# Shaping a minibinder against a bacterial response regulator

The target is a two-component system response regulator from Alphaproteobacteria, and the sequence shown may be one domain of it.

Target sequence: MRVLLVEDEAELAALVAARLGEGGLIVDRFGCLADALEAVATTGYSLAVCDRRLPDGDGADLVGVLRRSQPDCPVILLTAMDSLTDRIDGLDAGADDYITKPFAFDELMARVRVQLRRGQGGRAMPAAEVGRLRFDLSSREVRVDGEPLTLHRRELALLGALVARVGRVVTRESLTEQVYGFDDDIQSNALDAMVSRLRRRLEGAGVMIHTIRGVGYMLTKAP

Starting minibinder, 64 residues: GEADRKLLEGVKATIDDYFDNGKEEDAIVFYKKVVGDLSPDNQRKLAKYFKRQLAAYRARKAAQ

The two are predicted to dock like this:
Amino acid sequence: MRVLLVEDEAELAALVAARLGEGGLIVDRFGCLADALEAVATTGYSLAVCDRRLPDGDGADLVGVLRRSQPDCPVILLTAMDSLTDRIDGLDAGADDYITKPFAFDELMARVRVQLRRGQGGRAMPAAEVGRLRFDLSSREVRVDGEPLTLHRRELALLGALVARVGRVVTRESLTEQVYGFDDDIQSNALDAMVSRLRRRLEGAGVMIHTIRGVGYMLTKAP
Amino acid sequence: GEADRKLLEGVKATIDDYFDNGKEEDAIVFYKKVVGDLSPDNQRKLAKYFKRQLAAYRARKAAQ
Repeated sequence: MRVLLVEDEAELAALVAARLGEGGLIVDRFGCLADALEAVATTGYSLAVCDRRLPDGDGADLVGVLRRSQPDCPVILLTAMDSLTDRIDGLDAGADDYITKPFAFDELMARVRVQLRRGQGGRAMPAAEVGRLRFDLSSREVRVDGEPLTLHRRELALLGALVARVGRVVTRESLTEQVYGFDDDIQSNALDAMVSRLRRRLEGAGVMIHTIRGVGYMLTKAP
Repeated sequence: GEADRKLLEGVKATIDDYFDNGKEEDAIVFYKKVVGDLSPDNQRKLAKYFKRQLAAYRARKAAQ
């Protein structure tokens, strides 16, 4: 899953991106509205987190653009002002949620989980369960037989992409987009090597990752 | 569409690889797992293809 982060304060942006990245999310960071608008014209996002005040305008303008071009992408606005007027204006612009600065990162992550669940059609599906594997799609926690399984950031992103579509083939192009960030330098065999490592980490979890030659991969319950 | 045709061709190639490597049971499991992800037309096409390939494989094994 790919997240747009628009925040002009570099230290805050780095902390938020790091926290989101711990959940296996790919984070594209921009420091101004113009760059964010250019990015959404060419890249699909599962969530946008955008500061209300940006050096070149109001981050709420991003909401209208996303509603037209990526209607399934929820937007959380960050505001430095704790006023009723700013909160009402953010909701009137069509934002899915807002957070007043300063905020606790646990509060941000709780709201991110809510919005990612809504982006999956609003269904009450708090986790994917396949074989002995449990993947919480909102928190991105992984368990096998109830015991936590810690994966590297990209392996977590890969597993998330596969479990979101259990029994369906996910193309190499889609997996690459969901696993690697905008700035990543991707070797041609990097995805295949990561799938091989993920298969090994999932031994005994009662799942299989199938290769579909020339197309992609599919995760299923093991026979 | 073009995506549907590419998927069907990749599935057929994967099935052929299983049979070429003597992995009959793996071919059957893979077919059963993937067929539901295809369009109804491609499900029919794949079923005919799989039945033919399985029969050909079993005939080759019996001749050995």

The site lies near the target's C-terminus. Strands contribute M208, H210, T211, I212, V215, M218, T220 and K221, while loops add G167, R168, V169, R213, G214 and P223. Throughout, residues numbered above 100 are the target's and the rest are the binder's.

All structures and outcomes here are computed predictions, with no experiment behind them. Each step alters the reference, meaning the best design so far, and is compared with it. The first reference is the starting design, which has no dependable placement on the target.

## The binder's first two helices

What does T14K+F30N do, with one substitution in each helix? It underperforms in silico. Helix 1 gains a positive charge and helix 2 loses an aromatic ring, but neither design can be placed reliably, so contacts offer no explanation.

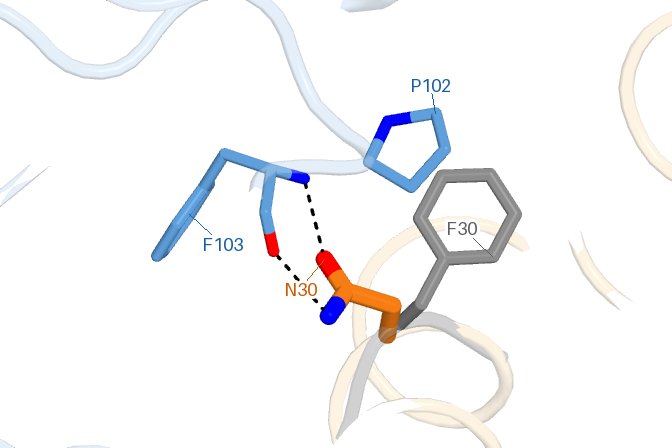
F30N near target P102 and F103, with the old binder overlaid on the new pose; the old side chain is gray, the new one orange and the target's residues blue. Throughout, dashed lines are the polar contacts of just the one model drawn; only those that persist from model to model count as bonds in the text.

How about making helix 1 more polar with L7E+A13Q? This pair is predicted to weaken binding. Two nonpolar side chains give way to an acid and an amide, but the binding mode remains uncertain, and so does the cause.

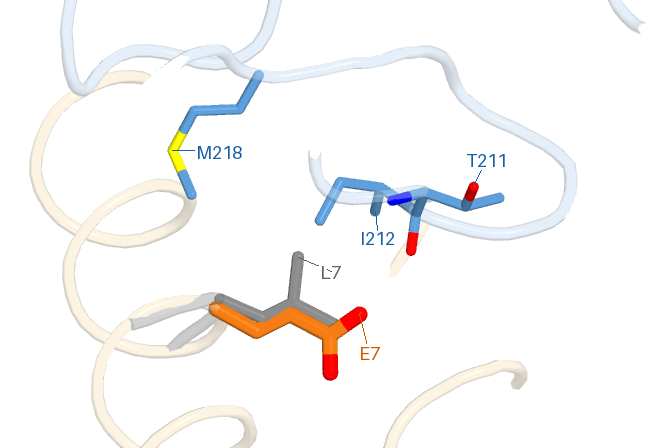
L7E near target T211, I212 and M218, with the old binder overlaid on the new pose.

What follows from V11S, also in helix 1? It is predicted to boost binding greatly, and the variant becomes the reference. The binder now has a defined pose, in which S11 just grazes target I212. So light a contact suggests that serine helps by removing valine's branched bulk and letting the helix settle.

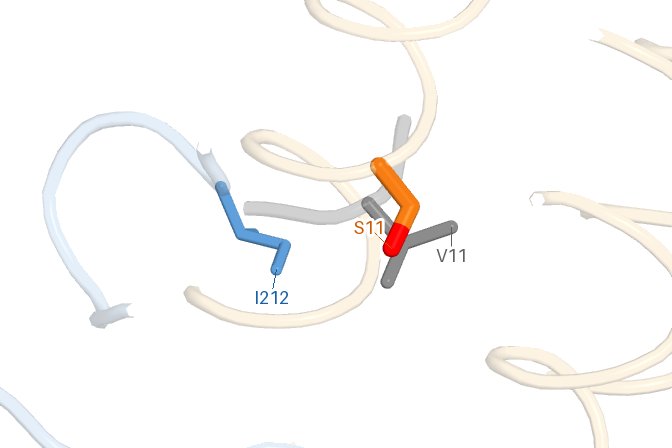
V11S beside target I212.

## Along the target's strands

Does proline suit helix 1, as in D17P? The variant is far inferior by the score. D17 forms a salt bridge with target R213, whereas P17 holds no steady contact, although binder V29 gains one with T220. The lost charge pair and proline's tendency to break helices are both plausible causes.

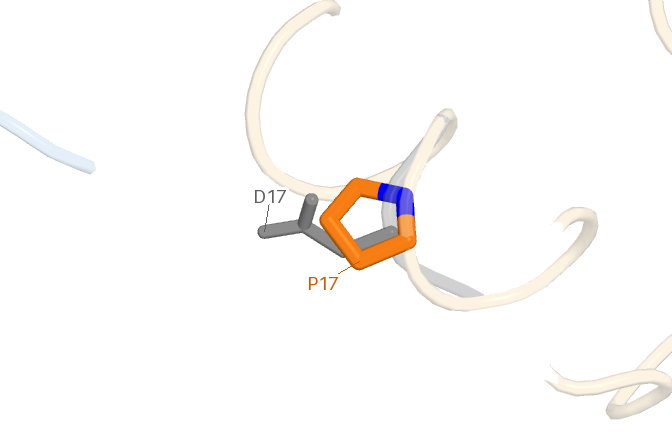
D17P, with the old binder overlaid on the new pose and no target residue near enough to draw.

What if helix 1 gains a ring and helix 2 gives one up, in T14Y+F30K? Predicted binding diminishes sharply. In the reference, T14 hydrogen-bonds to the backbone of target T211, and F30 rests against H210, I212 and M218. The variant cannot be placed with confidence. Tyrosine may crowd the strand, or lysine may sit poorly on a largely nonpolar patch.

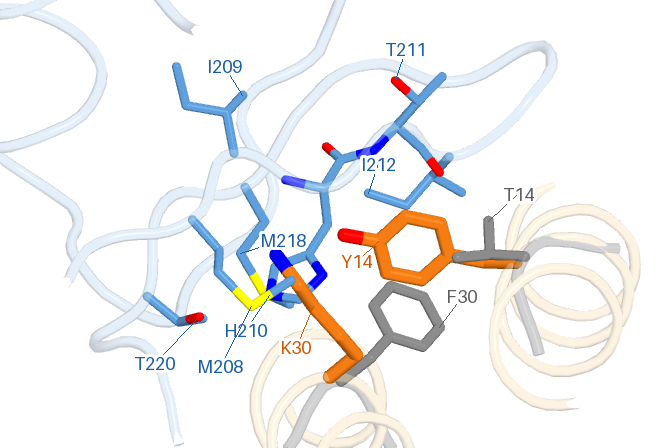
T14Y+F30K overlaid on the earlier pose, near target H210, T211, I212 and M218.

How do two aliphatic residues fare in helix 2, with D26I+F30L? They underperform badly in silico. I26 keeps aspartate's contact with target M208 and adds P223, but L30 retains only H210, letting go of I212 and M218. Binder Y18 also loses M208. Leucine probably covers this patch less well than a broad ring, though the two effects are not separated.

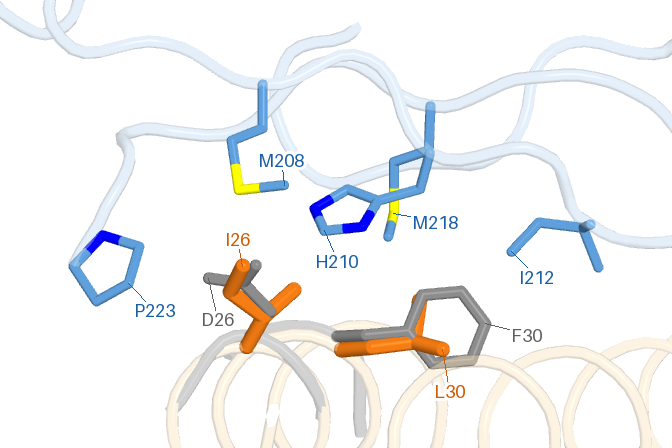
D26I+F30L with target M208, H210, I212, M218 and P223.

Can isoleucine stand in for tyrosine in helix 1, as Y18I? This substitution is predicted to weaken binding severely. Y18 lies against target M208 and H210 and hydrogen-bonds to the histidine, while the variant has no reliable pose. Isoleucine lacks both the ring and the hydroxyl, which suggests that hydrophobicity alone is insufficient here.

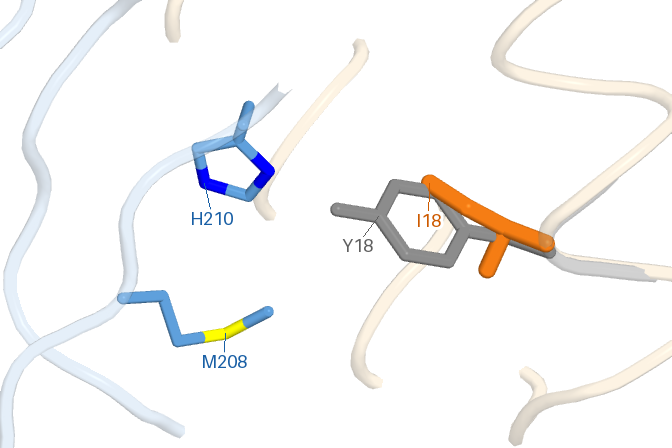
Y18I overlaid on the earlier pose, beside target M208 and H210.

What about more flexible nonpolar chains, in Y18L+F30M? By the score, the result is much inferior. No trustworthy pose remains to preserve the tyrosine's contacts with M208 and H210, or the phenylalanine's with H210, I212 and M218. Flat rings may fit this strand surface better than pliable chains.

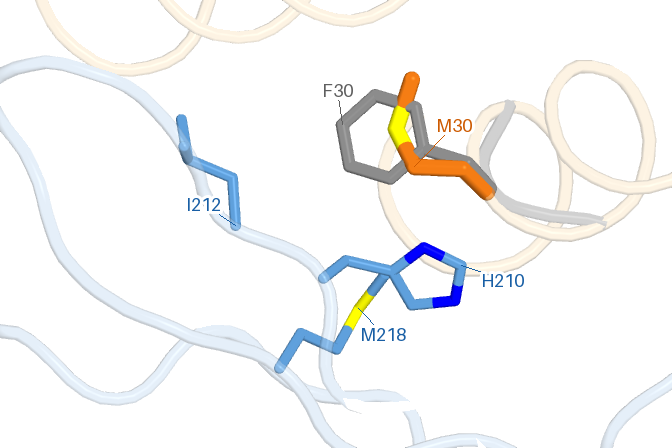
F30M overlaid on the earlier pose, near target H210, I212 and M218.

## The loops and the edges of the site

What happens when helix 2 takes on an amide through V34N? Binding is predicted to diminish greatly. V34 only brushes target V169 and M218, whereas N34 hydrogen-bonds to the backbone of G167 and V169 and leans on R168. The binder adopts a different pose, however, so these new bonds may come at the cost of a better overall fit.

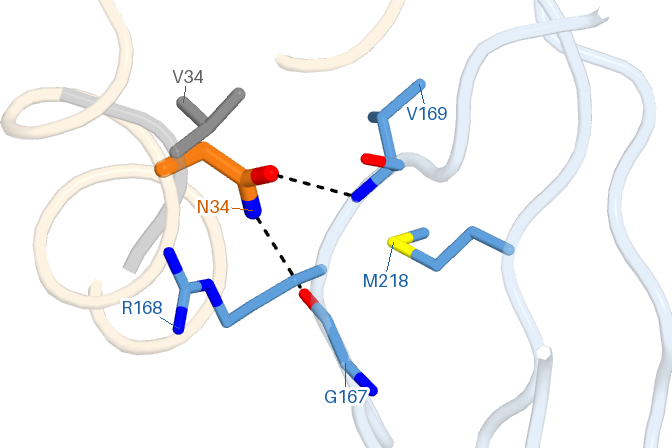
V34N near target G167, R168, V169 and M218, with the old binder overlaid on the new pose.

And if two charged residues in helix 2 are replaced, with E25A+K33H? The pair outperforms the reference in silico and is carried forward. A25 touches target P223 as glutamate did, while H33 keeps lysine's contacts with M218 and T220 and adds G167. The compact ring may fit well between strand and loop, but either substitution could supply the gain.

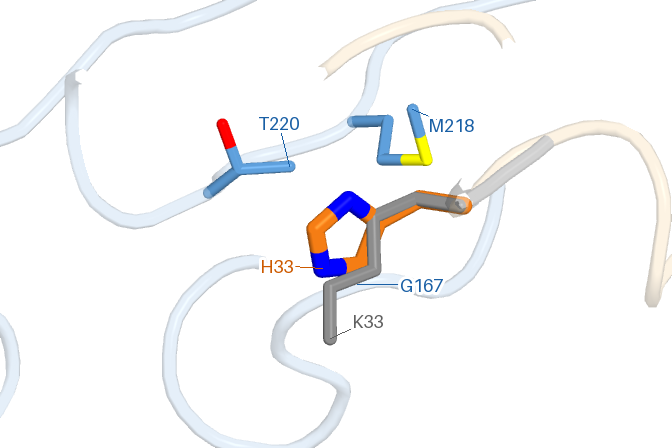
K33H with target G167, M218 and T220.

Where does S11F+D26N lead, adding a ring and removing a charge? It is predicted to weaken binding substantially. N26 still meets target M208, and F11 presses on V169 and I212, where serine only grazed the latter. Binder L7 shifts from V169 to V215 and V34 settles against M218, but D37 loses its packing with R168 and its hydrogen bond to the V169 backbone. As with valine, bulk at position 11 may disturb how the binder sits.

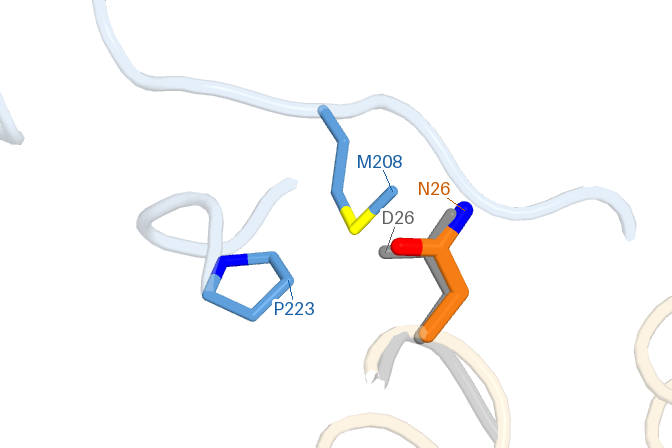
D26N near target M208 and P223, with the old binder overlaid on the new pose.

Is there room for a larger residue in each helix, as in G10R+V29Y? This variant falls far short of the reference in silico. G10 lightly touches target I212 and R213, and V29 rests on P223. After the step the placement is uncertain, perhaps because one or both side chains obstruct a close approach.

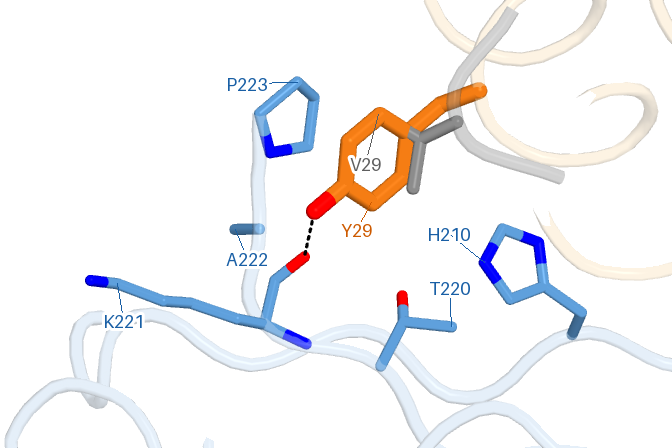
V29Y with target H210, T220, K221, A222 and P223.

What does G10Q+T14I do on neighboring turns of helix 1? It is predicted to diminish binding steeply. The pose is no longer well defined. Isoleucine is branched like threonine but has no hydroxyl to offer the T211 backbone, and glutamine adds bulk where glycine skims I212 and R213. Either could be responsible.

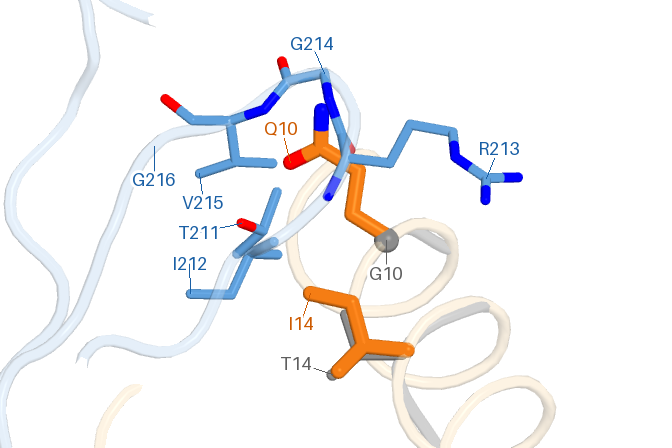
G10Q+T14I overlaid on the earlier pose, along target T211 to G216.

How does an acid in helix 1 combine with an amide in helix 2, in G10D+H33N? The combination is greatly inferior by the score. With no reliable pose, it has no clear counterpart to the histidine's contacts with G167, M218 and T220. Aspartate might seem a partner for target R213, but all three replacements of G10 accompany large losses, hinting that space is tight.

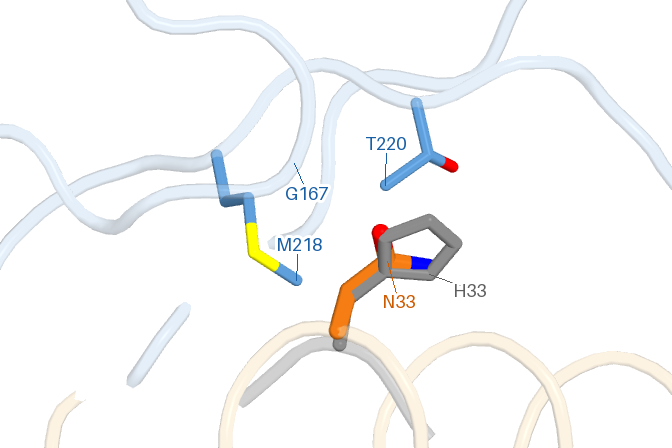
H33N with target G167, M218 and T220.

What comes of lengthening adjacent side chains in helix 2 with H33R+V34L? Predicted binding weakens a great deal. R33 keeps target M218 and T220 but loses G167, and L34 touches V169 and M218 as faintly as valine does. Binder A13 gains R213, yet L7 loses V169 and D37 stops packing against R168 and V169. The longer chains may nudge the binder away from that loop.

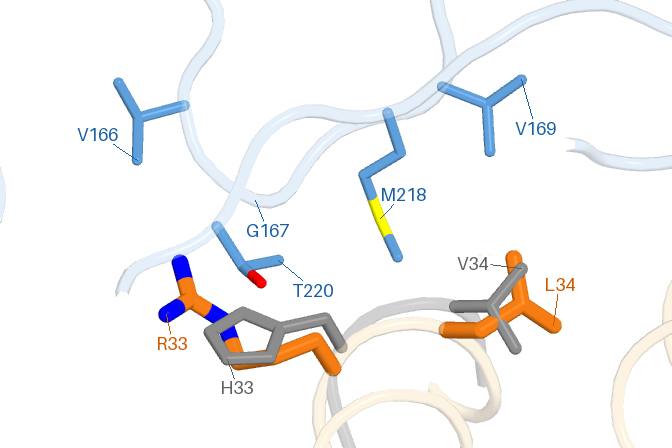
H33R+V34L with target V166, G167, V169, M218 and T220.

Can a ring in helix 2 replace one in helix 1, through Y18S+A25F? The variant underperforms by a wide margin in silico. Its position on the target is unresolved. Serine is probably too short to reach M208 and H210 as tyrosine does, and phenylalanine may be awkward where alanine meets P223.

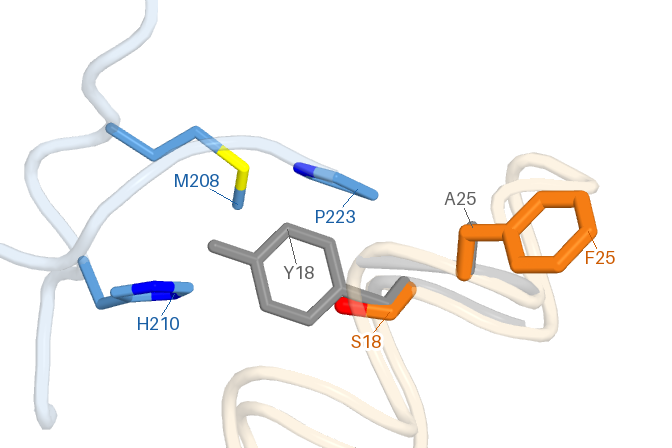
Y18S+A25F with target M208, H210 and P223.

What if two aspartates in helix 2 become longer polar residues, in D26E+D37Q? The step is predicted to strengthen binding, and both substitutions are kept. E26 retains target M208 and also reaches P223. Q37 gives up aspartate's salt bridge with R168 and its packing against V169, but still lies against R168 and hydrogen-bonds to the backbone of G167 as well as V169. Binder L7 loses V169. The extra reach at one or both positions apparently outweighs these losses.

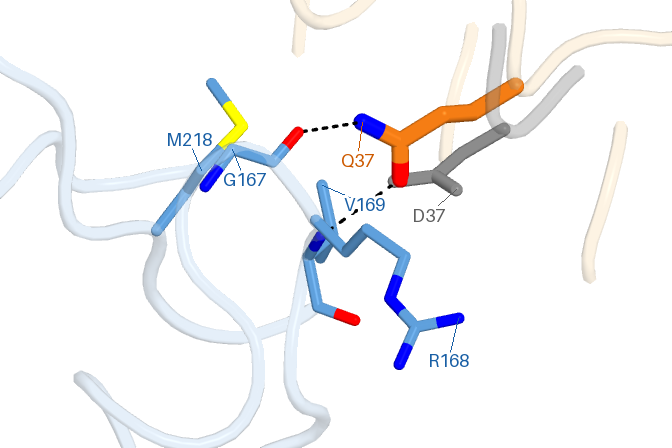
D37Q with target G167, R168, V169 and M218.

## The whole interface

The best design overall carries V11S+E25A+D26E+K33H+D37Q. It is far superior to the start by the score, and its interface is modelled with confidence.

Final sequence: GEADRKLLEGSKATIDDYFDNGKEAEAIVFYKHVVGQLSPDNQRKLAKYFKRQLAAYRARKAAQ

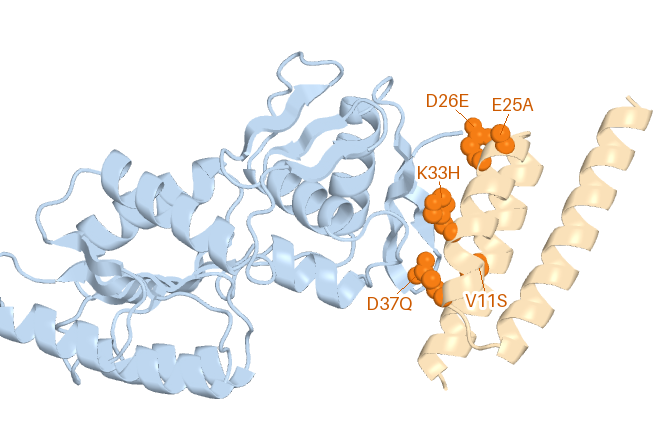
The final complex, with the target pale blue, the binder pale orange and the side chains that differ from the start as orange spheres.

So what does this target want from a binder? The predictions favor two aromatic residues on its strands: Y18 to cover M208 and hydrogen-bond to H210, and F30 to span H210, I212 and M218. The case for Y18 is firmer, since F30 is only ever changed alongside another residue. Helix 1 also appears to need a small residue such as serine at 11, and probably glycine at 10, with T14 bonding to the T211 backbone and aspartate preferred over proline at 17.

On helix 2, the favored arrangement puts A25, E26 and V29 around target P223, a compact H33 against G167, M218 and T220, and Q37 where it can hydrogen-bond to the backbone of G167 and V169. Position 34 does best as valine among the residues tried. The predictions argue against removing either aromatic ring, adding bulk at 10 or 11, putting proline within helix 1, or gaining local hydrogen bonds at the price of the overall pose.